# Reading a nanobody's interface with HPr

The nanobody covers a patch of its target where helices present methionines and other nonpolar side chains, bordered by loops bearing glutamate, histidine and lysine. The target is the phosphocarrier protein HPr from Clostridia.

Target sequence: MVSKVVKVVNAEGLHMRPAGIVAKAAKDHPECEIMMKANGKDIKAKAVMQIMAAGIKKDTEVEIIVTGENEQAVLDEFVKMFEDGFGE

Starting nanobody: EVKLVESGGGLVQPGGSLRLSCAASGFVSGIQIMAWYRQTPGKQRDLVADIMSNGITDYGDSVKGRFTISRDNTKNTVYLQMNSLKPEDTAVYYCTAVTRVGPDQGDVEQSWGQGTQVTVSS

A model of the two together, with the target as the first chain:
């Protein structure tokens, strides 16, 4: 299990587009359990509905928690996506 | 506020089909995503399928390939076509929506319907 806290840089927060990117990326790693903690909620990264319901806005701190095979590389991938603002 | 009303549940034999409907009313212009969840007694609600307002869909692993979520934007209604039904699909099926209710992207509200029972039994 590895984790890191990132800050959402997107002006519109984790709206439909970045939420979908997170969920798709999480599904591309079936060997890992990928969880997020934000706004006092536990979120399955594969579950776009949970991401959207969490109301994650700009500057929200998100703890990314990865457990599984190659967990550090998967965590680094997700951290980079958040830091790059999902191309926005 | 968004009001959600489910319909189409019932008793069906294994291998059969059902189509669930979820009609949305009220503040429907703010809906970002709608979904079907299901719950068996003593368990938490599990994702069945979701559909974003941009049309992107997703499915729970146990229903992928058998269930199809779709939306009729003219009626603000979401459907769940359930094929090849199994006894394991027996549950109360709930419709839910996440709605943007204010100018801040964090201003969201989640609404739930009352549920519709689906029973798959010989």
């Amino acid at each position: 299990m590895v984790s890191k806290v990132v800050k959402v840089v997107n002006a519109e927060g984790l709206h439909m587009r970045p939420a979908g990117i997170v969920a798709k990326a999480a599904k591309d790693h079936p060997e890992c359990e990928i969880m997020m903690k934000a706004n006092g909620k536990d979120i399955k990264a594969k579950a776009v509905m949970q991401i959207m319901a969490a109301g994650i806005k700009k500057d929200t701190e998100v703890e990314i928690i990865v457990t599984g095979e190659n967990e550090q590389a998967v965590l680094d991938e997700f951290v980079k996506m958040f830091e790059d603002g999902f191309g926005e | 506020e968004v009001k959600l009303v489910e319909s189409g549940g019932g008793l069906v034999q294994p291998g059969g089909s059902l189509r669930l409907s979820c009609a949305a009313s009220g503040f429907v212009s703010g809906i970002q995503i709608m979904a079907w969840y299901r719950q068996t007694p003593g368990k938490q609600r599990d994702l069945v399928a979701d559909i974003m307002s941009n049309g992107i869909t997703d499915y729970g692993d146990s229903v992928k390939g058998r269930f199809t979520i779709s939306r009729d934007n003219t009626k603000n209604t979401v459907y769940l076509q359930m094929n090849s039904l199994k006894p394991e699909d027996t549950a109360v099926y709930y419709c839910t929506a996440v709605t943007r209710v204010g100018p801040d992207q964090g201003d969201v509200e989640q609404s739930w319907g009352q549920g519709t029972q689906v029973t798959v039994s010989s």

Every structure and every effect on binding here comes from a prediction model, with nothing measured. Numbering runs sequentially along each chain and follows no antibody scheme. Each mutant is built on and compared with the working design, the best so far.

## The charged rim and the methionine patch

What happens when Asp104Gly removes a side chain from the binder's CDR3? The prediction is about level, and the starting design stays. Asp104 forms a salt bridge with target Lys57, whereas glycine makes no lasting contact, so this bridge appears dispensable.

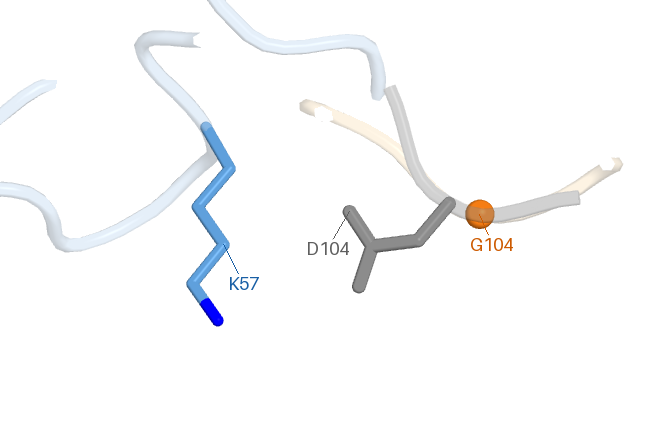
Asp104Gly beside target Lys57, with the old side chain in gray, the new residue in orange and the target in blue. Each close-up shows one of several predicted models, with close polar atoms joined by dashes; some don't hold up in repeat predictions, and the text doesn't count them.

How does the binder respond to two tyrosines, Ala35Tyr and Asp58Tyr? The modelled interaction gets far weaker, and both are dropped. Binder Ala35 rests against target Met49, and binder Asp58 pairs with target Lys27. The mutant cannot be placed reliably on HPr, so crowding by either ring is only a guess.

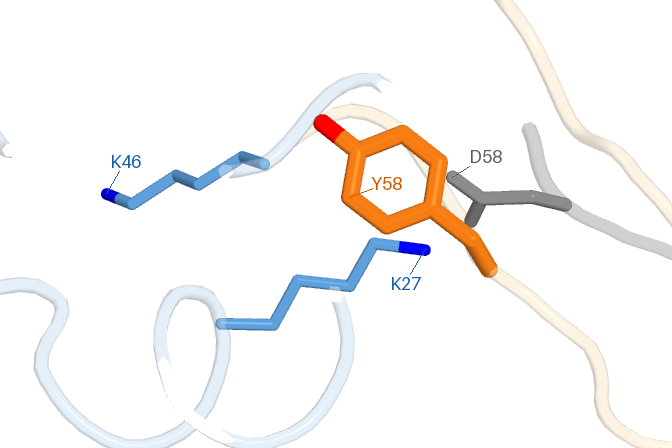
Asp58Tyr with target Lys27 and Lys46.

What about Asp104His? It comes out ahead in the prediction and becomes the working design. Position 104 trades its bridge to target Lys57 for a hydrogen bond to target Glu12, while binder Asp107 takes over the lysine. The likely benefit is that both target charges now have partners.

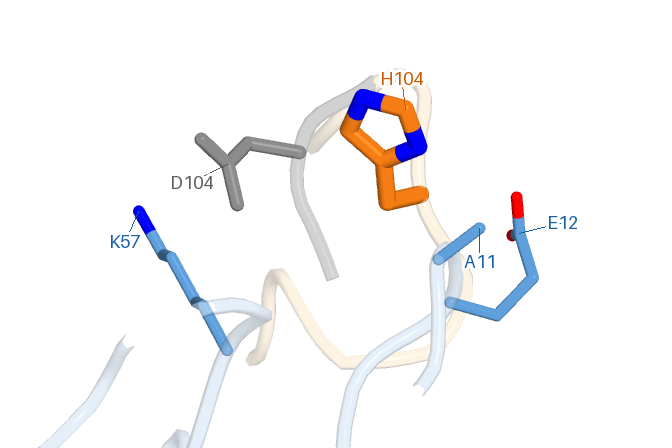
Asp104His with target Ala11, Glu12 and Lys57.

What does Asp50Gly do in CDR2? The calculation disfavors it, so aspartate stays. Asp50 lies against target Met49, which glycine only grazes, and binder Ala35, Tyr37 and Val98 lose that methionine too. Removing one side chain seems to loosen the whole cradle around it.

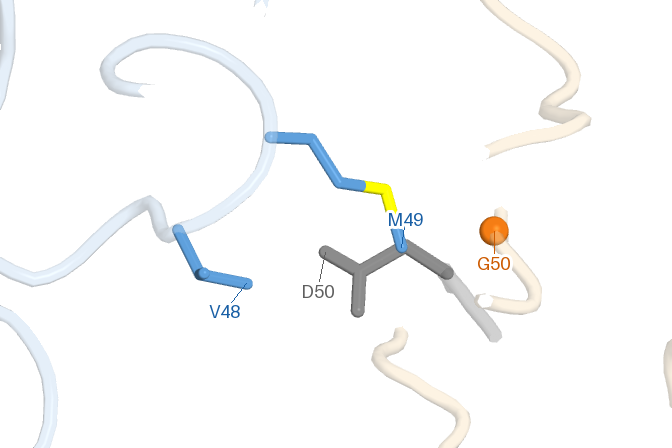
Asp50Gly with target Val48 and Met49.

## CDR3 and the neighboring loops

Where do two arginines, Gly30Arg and Gln105Arg, leave the binder? The mutant is superior by the score, and both changes carry forward. Position 30 has no stable target contact before or after. Arg105 keeps glutamine's backbone hydrogen bond to target Glu12 and its packing against Glu12 and His15, but swaps a hydrogen bond to His15 for a salt bridge to Glu12. Charge pairing may help, though neither change is tested alone.

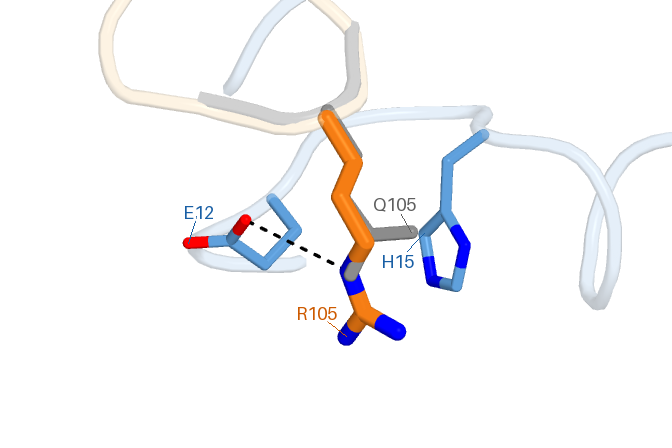
Gln105Arg with target Glu12 and His15.

What is the effect of one extra carbon, Val98Ile? The modelled interaction gets weaker, and valine is retained. Isoleucine adds target Met52 to valine's contacts with Met49 and Ala53. However, binder Ile33 loses target Met52, binder Asn54 leaves target Met16, and binder His104 loses its hydrogen bond to target Glu12. The added bulk may shift the fit elsewhere.

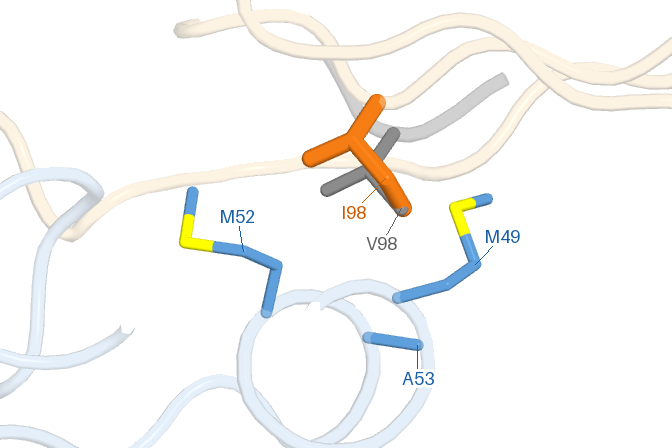
Val98Ile with target Met49, Met52 and Ala53.

How do Ile33Leu and Pro103Lys fare together? They come out far behind in the prediction and are set aside. Leu33 keeps target Met49 and Met52 and adds Val48, while Lys103 loses proline's faint touch on target Glu12. Binder Ala35 and Asp50 slip off Met49, and the His104 hydrogen bond disappears. Either altered branching at 33 or a less rigid CDR3 could be responsible.

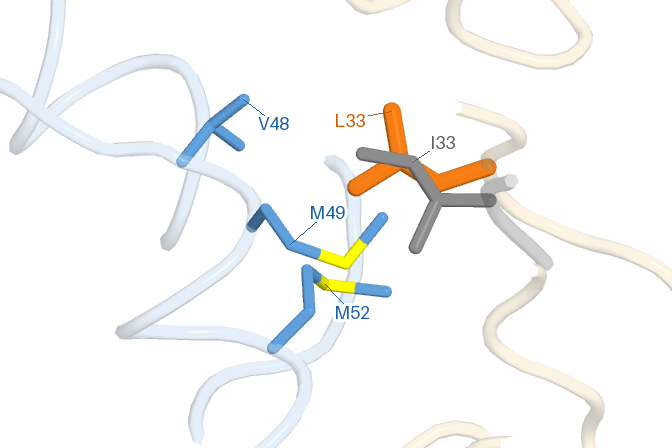
Ile33Leu with target Val48, Met49 and Met52.

And Ile33His combined with Arg105Lys? This mutant is far inferior by the score and is discarded. His33 also adds target Val48, but brings a polar ring against the two target methionines, and binder Ala35 and Asp50 again lose Met49. Lys105 keeps arginine's backbone bond and packing without its bridge to target Glu12. The cost cannot be divided between the changes.

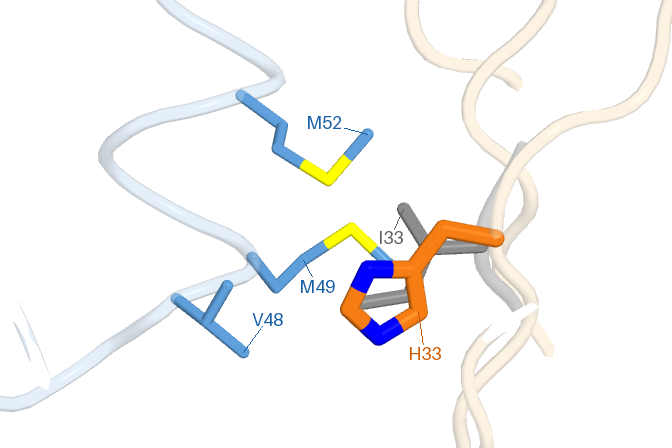
Ile33His with target Val48, Met49 and Met52.

What if the binder's own Met52 changes, as Met52Trp? The calculation disfavors it, and methionine stays. Tryptophan still meets target Met16 and Val48 and also reaches Gly20, but binder Ile33, Asp50 and Asn54 lose target Met52, Met49 and Met16, respectively. The broad ring seems to settle in at its neighbors' expense.

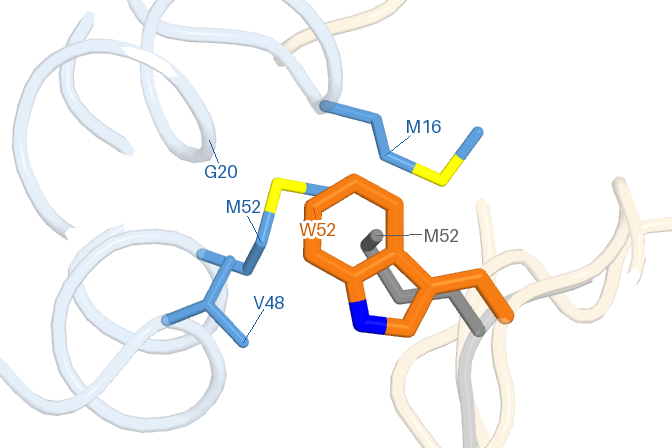
Binder Met52Trp with target Met16, Gly20, Val48 and Met52.

## Around the target's Glu12 and Lys57

What follows from Arg105Ser with Asp107Arg? The modelled interaction gets much weaker, so neither is kept. Ser105 merely brushes target Glu12, where arginine bonds and packs, and binder His104 loses Glu12 too. Arg107 replaces a salt bridge to target Lys57 with a nearby like charge. Repulsion and lost contact plausibly both contribute.

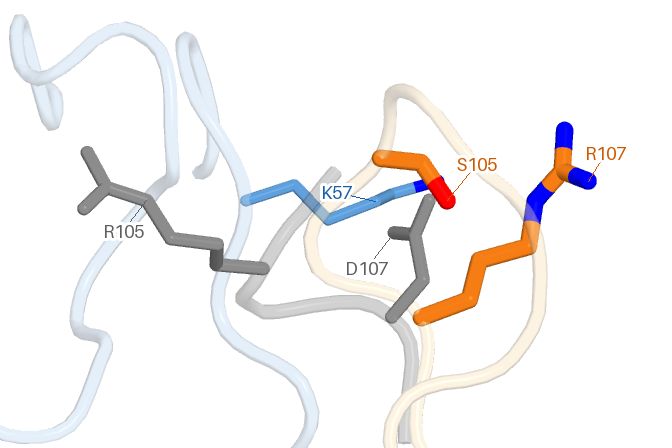
Arg105Ser and Asp107Arg with target Lys57, the old binder overlaid on the new pose.

How does the pair Ile33Arg and His104Asn compare? It falls far behind in the prediction and is dropped. Ile33 normally packs against target Met49 and Met52, and His104 bonds to target Glu12. No dependable placement emerges for the mutant, so a penalty for burying charge among methionines remains conjecture.

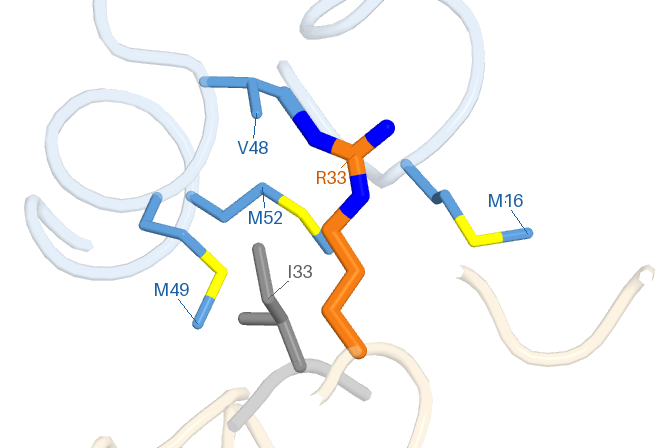
Ile33Arg with target Met16, Val48, Met49 and Met52.

What does Arg105Leu do on its own? The modelled interaction is essentially unchanged, and arginine remains. Leucine loses the salt bridge but preserves the backbone bond to target Glu12 and the packing against Glu12 and His15. This suggests that backbone and packing matter more here than charge, and cautions against crediting the bridge for the earlier gain.

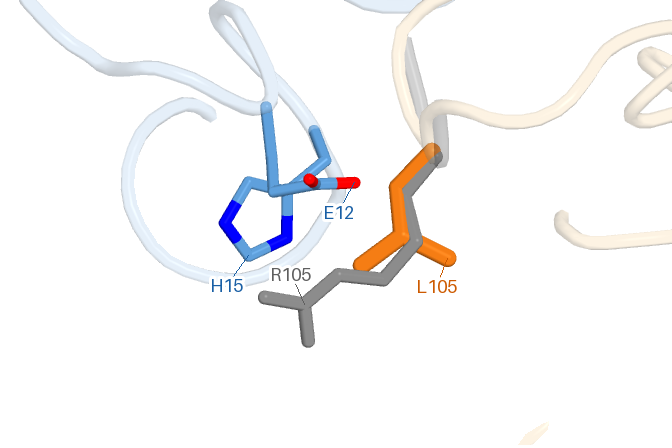
Arg105Leu with target Glu12 and His15.

What comes of Met34Thr with Gly106Ser? The calculation favors the pair, and both enter the working design. Neither residue at 34 holds a target contact. Ser106 keeps glycine's backbone-to-backbone hydrogen bond with target Glu12, adds a bond to that residue's backbone, and packs against target Lys57. This may outweigh the packing lost by binder Asp50 and His104, although an indirect effect of Thr34 is possible.

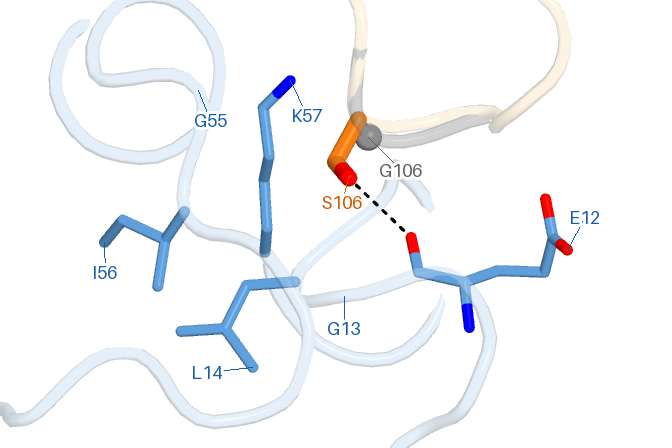
Gly106Ser with target Glu12 to Leu14 and Gly55 to Lys57.

## The target's helices and adjoining loops

How does Val98Ile behave alongside Pro103Asp? The mutant is inferior by the score and is not kept. Valine now reaches target Met49, Met52 and Ala53, as does isoleucine, and Asp103 skims target Glu12 just as proline does. Elsewhere, binder Ile33 loses target Met52, and binder His104 and Ser106 each lose a hydrogen bond with Glu12, partly echoing Val98Ile alone.

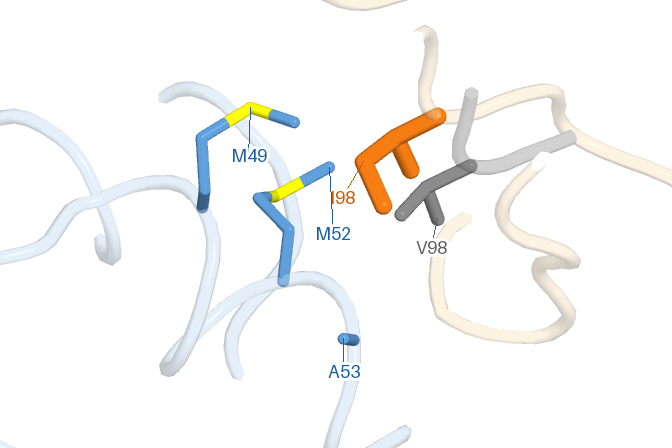
Val98Ile beside target Met49, Met52 and Ala53.

What about two aromatic rings, Val98Phe and Ser106Tyr? The modelled interaction gets weaker, and the working design stands. Phe98 meets the same target residues as valine. Tyr106 lies against target Glu12 and Lys57 but lacks serine's hydrogen bonds, while binder Gln32 and Thr96 lose target Met52 and Met49, respectively. Either ring may be too bulky.

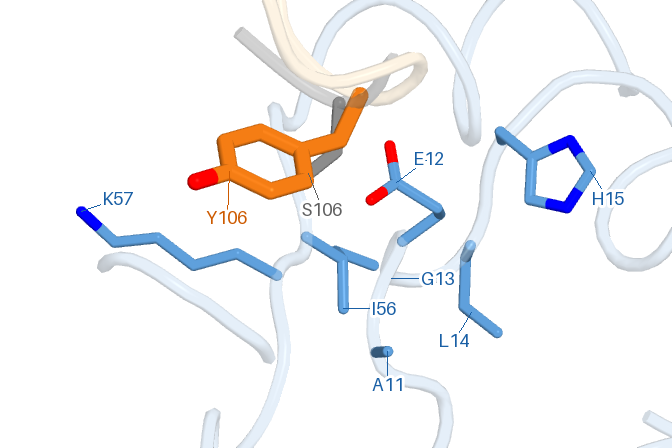
Ser106Tyr with target Ala11 to His15, Ile56 and Lys57.

What happens when Asp58Gln removes a charge? The prediction hardly moves, so aspartate stays. Its salt bridge to target Lys27 becomes a hydrogen bond, and glutamine adds packing against target Val48, apparently an even trade.

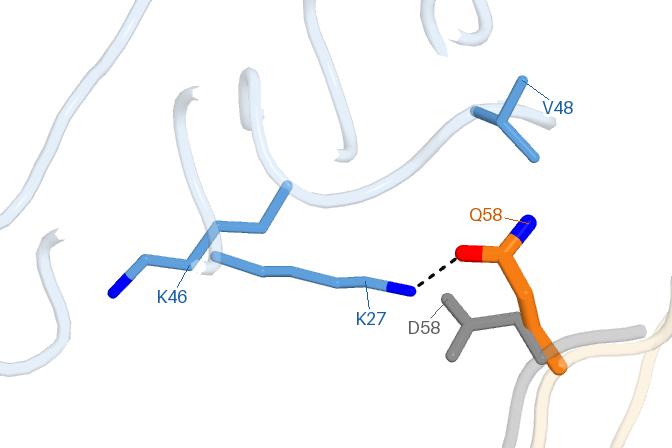
Asp58Gln with target Lys27, Lys46 and Val48.

Where do Ala97Phe and Pro103Arg land? They come out behind in the prediction and are left out. Before and after, position 97 only grazes target Met49, and position 103 only grazes target Glu12, so their own contacts explain little. Binder His104 and Ser106 each lose a hydrogen bond with Glu12, suggesting a shift in the loop.

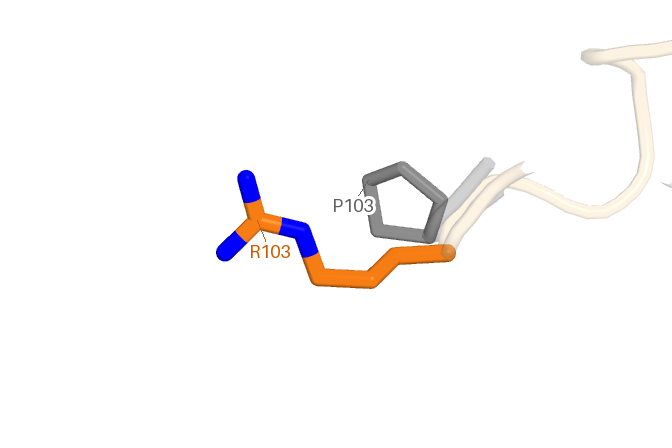
Pro103Arg, with no target residue near enough to be drawn.

## The whole interface

The best design carries Gly30Arg, Met34Thr, Asp104His, Gln105Arg and Gly106Ser. It comes out far ahead of the start in the prediction, with a confidently modelled interface.

Final nanobody: EVKLVESGGGLVQPGGSLRLSCAASGFVSRIQITAWYRQTPGKQRDLVADIMSNGITDYGDSVKGRFTISRDNTKNTVYLQMNSLKPEDTAVYYCTAVTRVGPHRSDVEQSWGQGTQVTVSS

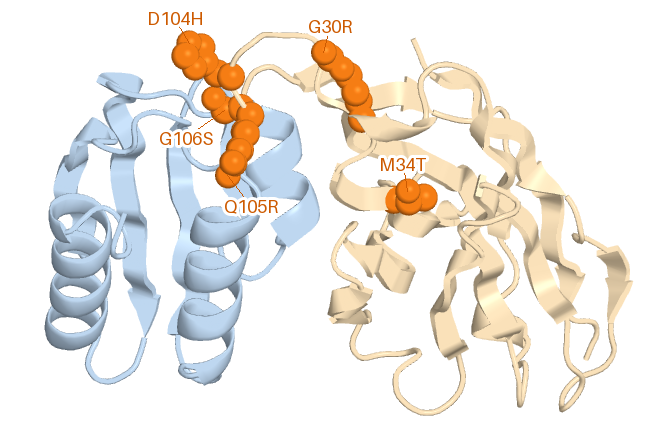
The final complex, with the target in pale blue, the binder in pale orange and side chains that differ from the start as orange spheres.

What, then, does HPr want from a binder? The predictions favor a close, mostly nonpolar fit around target Met49, Met52 and Ala53, supplied by binder Gln32, Ile33, Ala35, Tyr37, Thr96, Val98 and Val108. Valine is preferred to isoleucine at 98. Beside target Met16, where binder Met52 and Asn54 sit, flexible methionine is preferred to tryptophan.

At the rim, the predictions favor hydrogen bonds to target Glu12 from histidine at binder position 104, the backbone at 105 and a small polar serine at 106, with Asp107 opposite target Lys57. Position 105 accepts arginine or leucine for packing, and position 58 accepts aspartate or glutamine facing target Lys27.

The calculation argues against enlarging binder residues 52 or 98, or cutting residue 50 to glycine. Replacing binder Ile33 or Pro103, putting tyrosines at 35 and 58, and placing a positive charge at 107 also look risky, though that evidence comes only from paired changes.